# A minibinder on the helix and loop surface of SsgA

The binder covers a largely hydrophobic surface of SsgA, a Streptomyces sporulation and cell division protein. One part is a leucine-rich helix near the C-terminus, with the tail that follows it. The other is a loop bearing aspartates and a phenylalanine, with the strands beside it.

Target sequence: MTAAAHGTVHADIAMHSVDALGTLHRLDAGFDYDPADPFAITVTFRTAYGDVAWTFARDLLLEGIDTPAGDGDVHVWPSDDEDGRPVVVIELESDDGQLLAQAPRWAVRRFAARTLRSVPAGTESALLDLDAVLDALLAS

Starting binder, 63 residues: MLRIRVYEIDDDGRIKFIRSYYAREPDFSDSDLEVLKSAEVDGKRVFLAESPDGEKFLVIVEE

Every structure here is computed, and any effect on binding is likewise a prediction rather than a measurement.

At the start, binder R3 and R5 form salt bridges with target D37, while binder Y7 and F17 both touch target F39. Binder I9, I15, K37, V41 and V46 meet the target helix. Each design makes one change to the parent, meaning the best design so far, and is compared with it.

## Strand 3 and the target's tail

The first design, K37->R in binder strand 3, underperforms the parent in silico. The lysine rests against target L137 and hydrogen-bonds to the backbone of L137, L138 and S140. Arginine keeps the charge but yields no reliable pose, suggesting that charge alone is insufficient here.

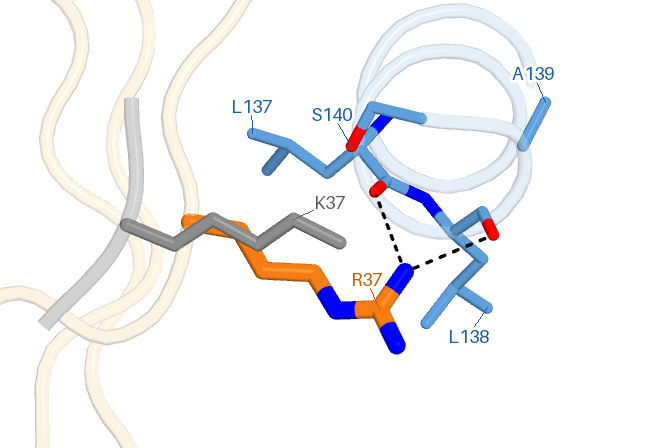
K37->R beside target L137 through S140, with the old side chain in gray, the new one in orange and the target's residues in blue. Dashes in these pictures mark polar contacts in a single prediction; some don't hold up in repeat predictions, and the text doesn't count them.

K37->F is predicted to impair binding. The model cannot place this design with confidence. A phenyl ring could in principle lie against target L137, but it has no donor to replace the lysine's hydrogen bonds.

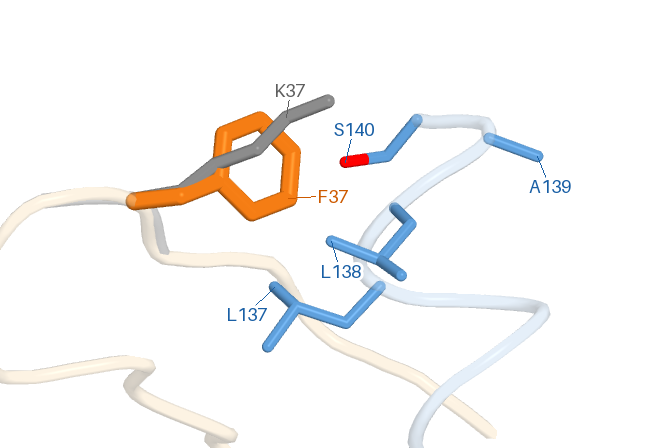
K37->F laid onto the parent's pose, near target L137 through S140.

With S38->M, one position along, computed binding holds steady. Serine only grazes target L137 and S140, and methionine only grazes L137, so the longer side chain adds little packing. Binder R5 also loses its hydrogen bond to the target A36 backbone. The change is not kept.

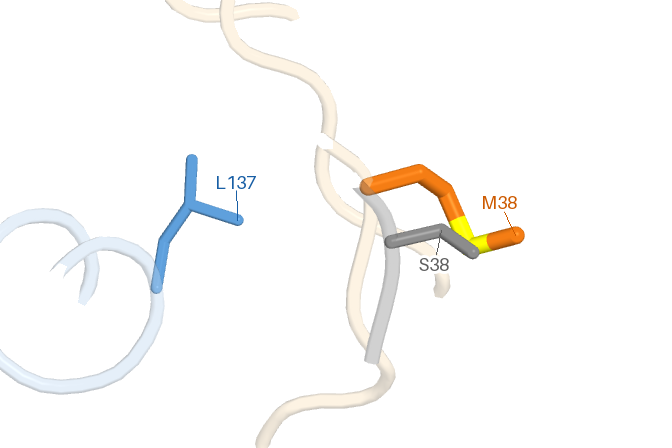
S38->M next to target L137.

## The sheet across the helix and acidic loop

Y7->L, in strand 1, is computed to be about neutral, and the parent stays. Tyrosine spans target F39 and L130. Leucine might supply similar hydrophobic contact, but its pose is too uncertain to tell.

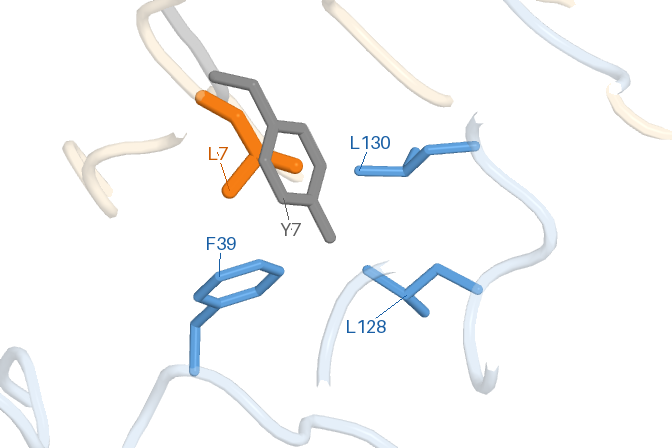
Y7->L with target F39, L128 and L130.

The design with V46->R, in strand 4, is less likely to bind, by the model. Valine lies against V133 and L137 of the target helix. No dependable pose emerges for arginine, whose length and charge probably suit this nonpolar spot poorly.

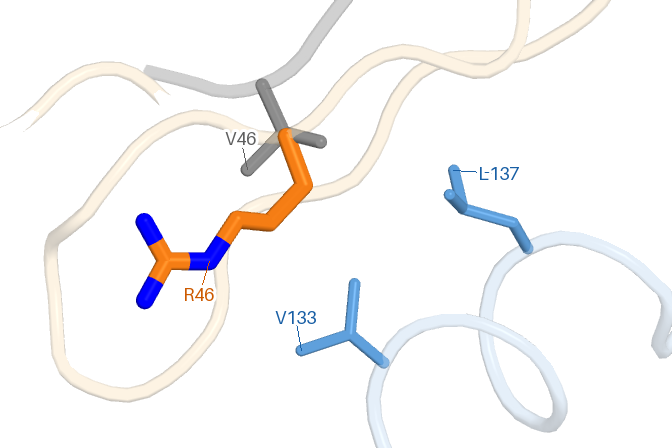
V46->R facing target V133 and L137.

Computed binding goes down with Y7->M. The tyrosine's contacts with target F39 and L130 give way to an uncertain pose. Since leucine is tolerated, loss of the ring cannot be the whole explanation; methionine's greater flexibility may contribute.

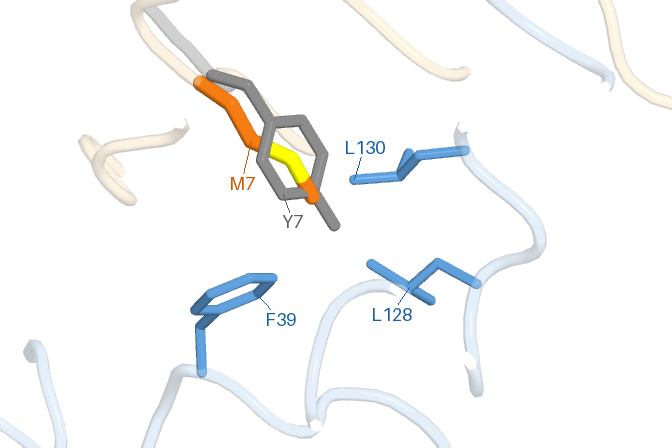
Y7->M among target F39, L128 and L130.

I9->S, further along strand 1, is computed to be unfavorable. Isoleucine covers target L134, and a small polar serine would presumably leave that leucine more exposed. The modelled complex is too uncertain to confirm this.

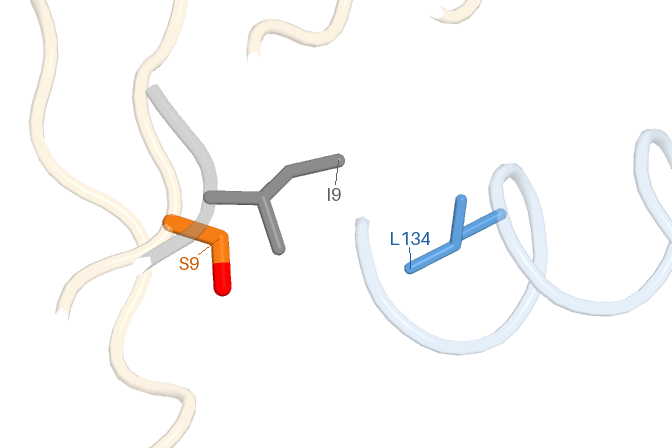
I9->S opposite target L134.

R5->Y, also in strand 1, performs on a par with the parent in silico and is not adopted. Arginine packs against target D37, forms a salt bridge with it and hydrogen-bonds to the A36 backbone. The tyrosine design has no trustworthy pose, so contacts do not explain the tolerance.

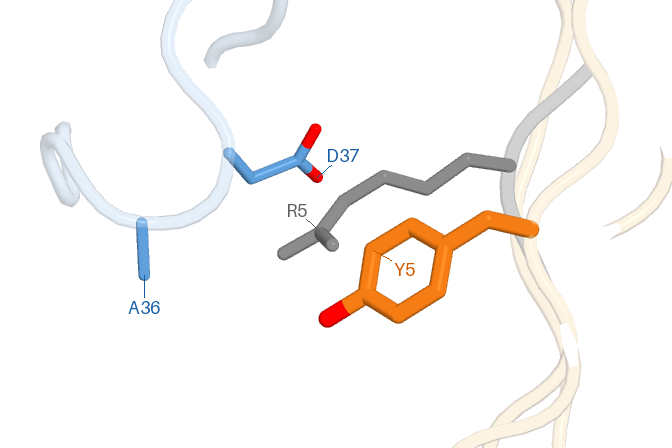
R5->Y beside target A36 and D37.

Back in strand 3, K37->A is predicted to impair binding. Alanine cannot make the lysine's side-chain hydrogen bonds to the target's tail and offers L137 less surface. The model finds no convincing placement, and the result fits a need for lysine's reach and amino group.

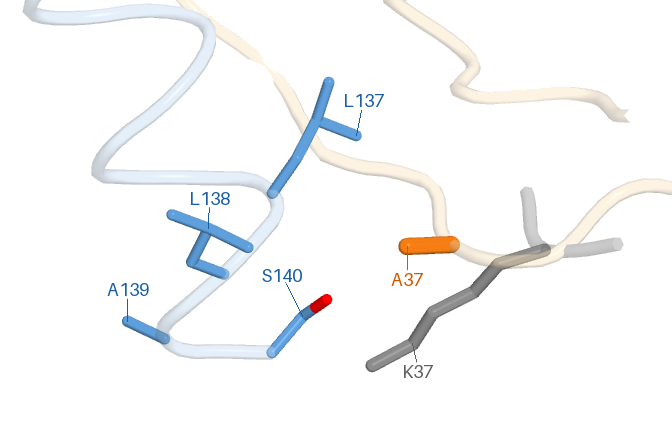
K37->A near target L137 through S140.

## Strand 2 and the patch around target F39

S20->N leaves computed binding essentially unchanged. Serine sits at the edge of contact with target D37 and T55, whereas asparagine hydrogen-bonds to D37, and binder R3 gains packing there too. The new bond may merely replace one to water. Serine is retained.

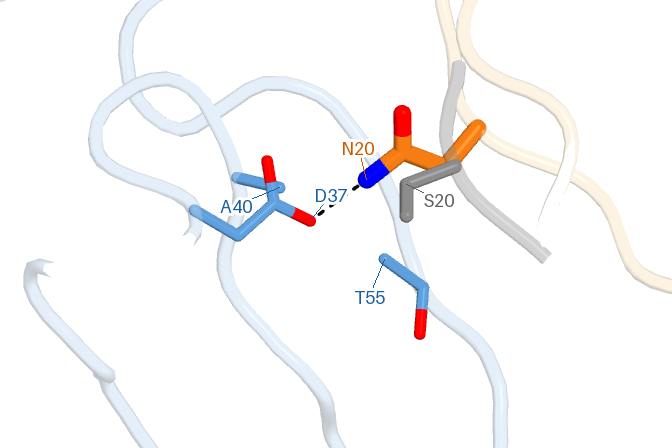
S20->N with target D37, A40 and T55.

F17->W outperforms the parent in silico. Phenylalanine lies on target F39, A40 and A57; tryptophan keeps these and extends to T55 and F56, so the larger ring plausibly fills the patch better.

Elsewhere, binder R3 gains a salt bridge with target D34, binder I15 reaches target F39, and binder S38 gains a backbone hydrogen bond to target S140. Binder Y7 and V41 lose their packing on target L130 and A136, respectively, and binder K37 loses its bond to the target L138 backbone. This design becomes the parent.

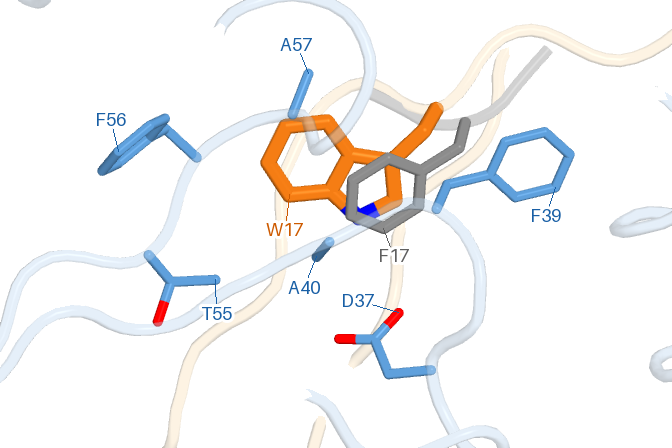
F17->W against target D37, F39, A40, T55, F56 and A57.

## The helix face and the polar edges

On the W17 parent, K37->H is computed to be unfavorable. Here lysine simply packs against target L137, while histidine does so and also hydrogen-bonds to that residue's backbone. The contacts do not account for the result, though histidine's largely neutral state could matter.

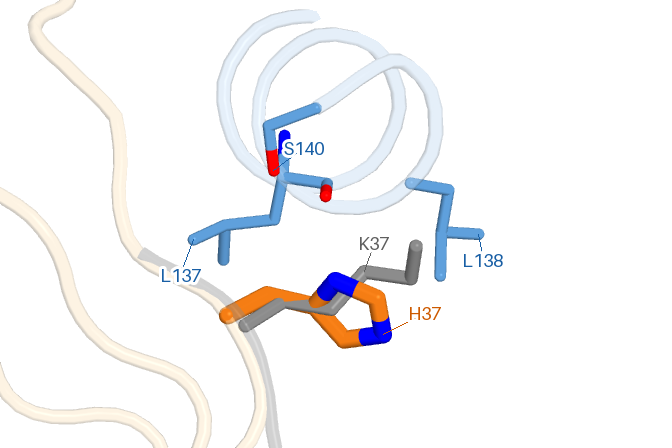
K37->H beside target L137, L138 and S140.

Computed binding goes down sharply with L58->P in strand 5. Leucine touches target L134, and the proline design cannot be placed reliably. Proline lacks a backbone NH and fits poorly within strands, so the damage may extend to the binder's own sheet.

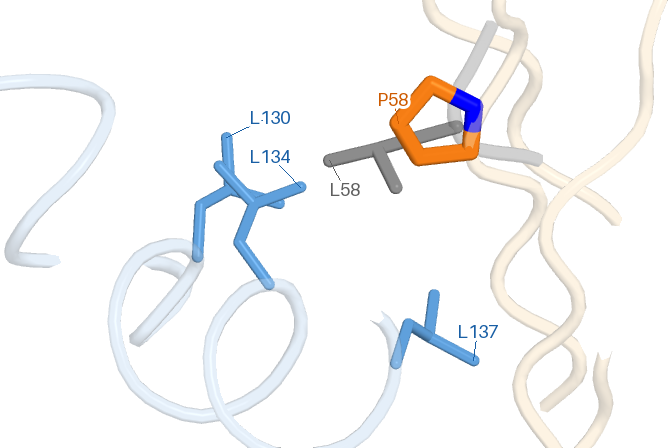
L58->P with target L130, L134 and L137.

R5->W underperforms the parent in silico. Arginine bonds to the target A36 backbone and lies against D37, whereas tryptophan only brushes them. Binder R3 switches its salt bridge from target D34 to D37, binder W17 bonds to D37, and binder Y7 regains target L130, but the recently gained contacts of binder I15 and S38 disappear. The bulky indole may fit this loop poorly.

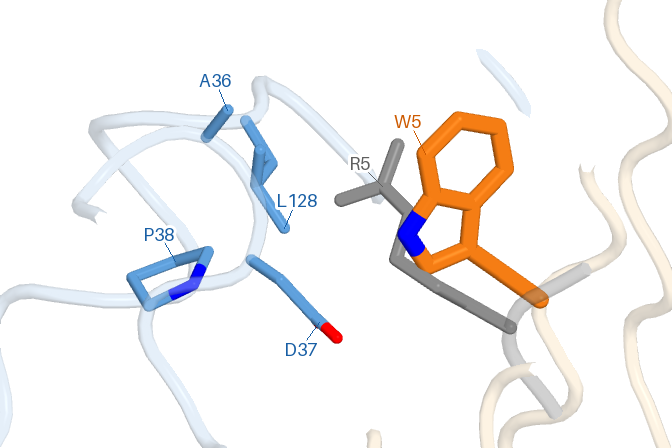
R5->W near target A36, D37, P38 and L128.

L58->F makes the binder less likely to bind, by the model. Leucine's contact with target L134 is exchanged for an ill-defined pose. Phenylalanine is also hydrophobic, so its size or shape is the likelier problem.

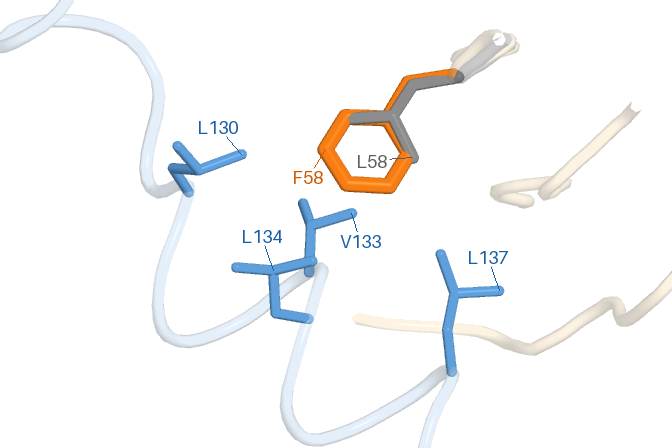
L58->F facing target L130, V133, L134 and L137.

In strand 4, L48->F is predicted to leave binding about where it is. Both side chains rest on target L137, so there appears to be room for a ring but no new partner for it. The parent keeps leucine.

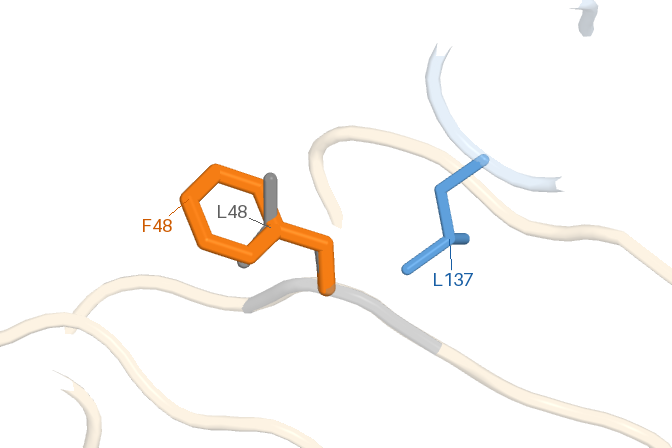
L48->F alongside target L137.

R5->Y, now made with W17 present, roughly matches the parent in silico. Tyrosine gives up the bond to the target A36 backbone but, unlike tryptophan, stays packed against D37, which may explain the difference. Binder R3, Y7, I15 and S38 shift their contacts as in the R5->W design, and binder K37 gains a bond to the target L137 backbone. The change is not carried forward.

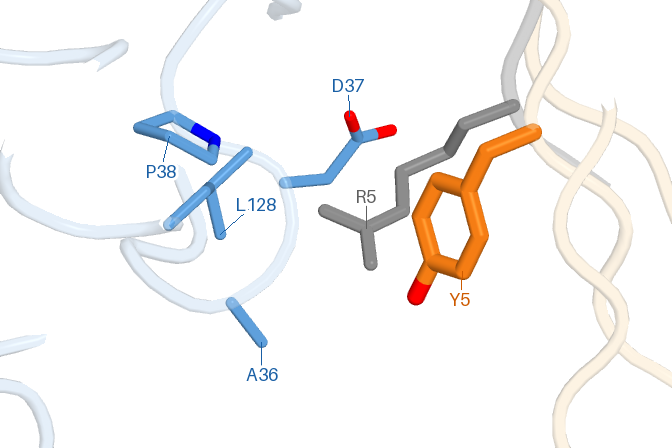
R5->Y with target A36, D37, P38 and L128.

## Strands 4 and 5 at target V133

With V46->A, computed binding goes up by a large margin. Valine presses on target V133 and L137, while alanine hardly reaches either. Binder V41 regains target A136, binder Y7 regains target L130, and binder R3 packs against target D37. Binder Y7 and I15 lose target F39, and binder W17 loses target T55.

These trades do not obviously explain so large an effect. One possibility is that a smaller side chain lets the helix settle better against the sheet, which would also fit the result for arginine. This design becomes the parent.

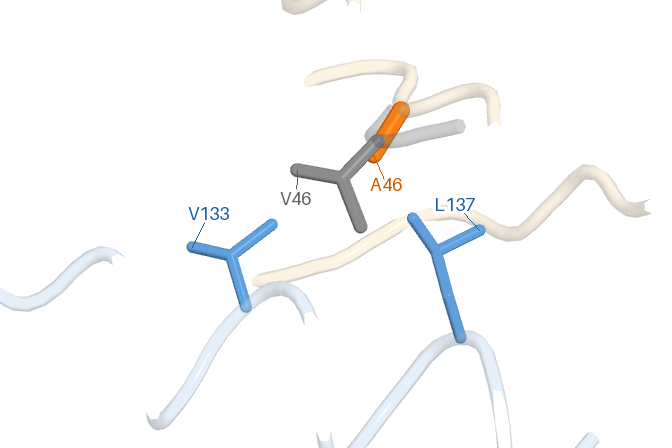
V46->A opposite target V133 and L137.

I60->L, in strand 5, is predicted to impair binding severely. Isoleucine packs against target V133, but leucine only skims it, and neighboring binder L58 loses contact with target L130 and V133. The two residues are isomers, so shape is the likely cause: branching at the beta carbon may support both the strand and its fit to the helix. Isoleucine stays.

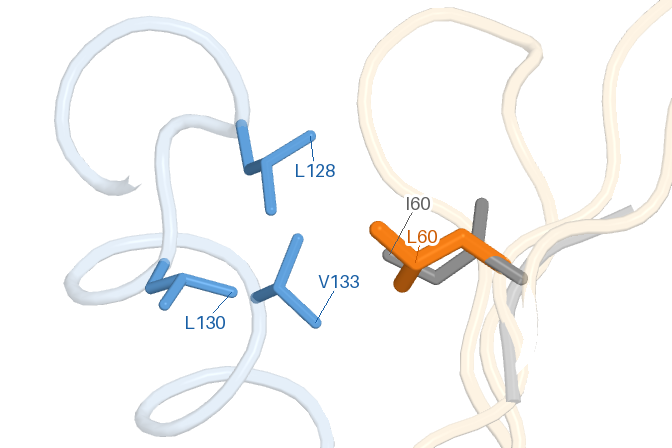
I60->L near target L128, L130 and V133.

## The whole interface

The best design carries F17->W and V46->A, and it far outperforms the starting binder in silico, with a confidently predicted interface.

Final sequence: MLRIRVYEIDDDGRIKWIRSYYAREPDFSDSDLEVLKSAEVDGKRAFLAESPDGEKFLVIVEE

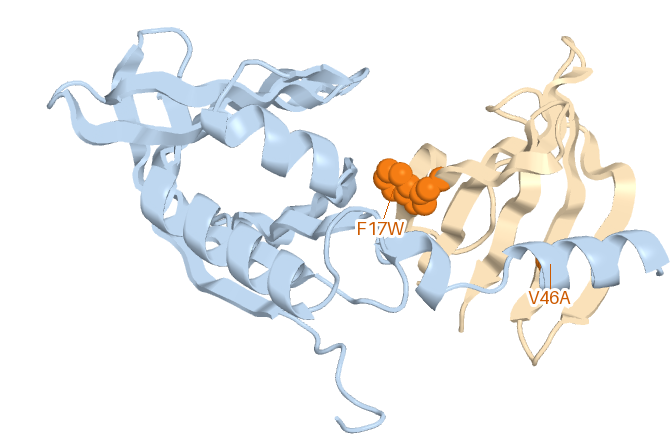
The final complex, with the target in pale blue, the binder in pale orange and the changed side chains, W17 and A46, as orange spheres.

The predictions favor a binder that lays a closely fitted hydrophobic sheet against the target helix. Binder Y7, I15 and L58 cover target L130, binder I9 meets target L134, binder V41, L58 and I60 surround target V133, and binder K37 and L48 rest on target L137. On this face the model prefers a small alanine at binder position 46, beta-branched isoleucine at 60 and leucine at 58. Beside it, position 17 does better with the broad ring of tryptophan over target F39, A40 and A57.

At the edges, lysine is favored over every replacement tried at binder position 37, where it bonds to the target S140 backbone in the final model. Binder R3, R5 and S20 meet target D34 and D37 in the acidic loop. Tyrosine at 5, leucine at 7, asparagine at 20, methionine at 38 and phenylalanine at 48 are each tolerated in the parents tested, without predicted gain.

The predictions argue most strongly against proline at 58 and leucine at 60. They also disfavor arginine at 46, serine at 9, methionine at 7, phenylalanine at 58 and tryptophan at 5. By the model, this surface rewards nonpolar side chains sized to each site, with more bulk over target F39 and less at binder position 46, where the sheet meets the helix.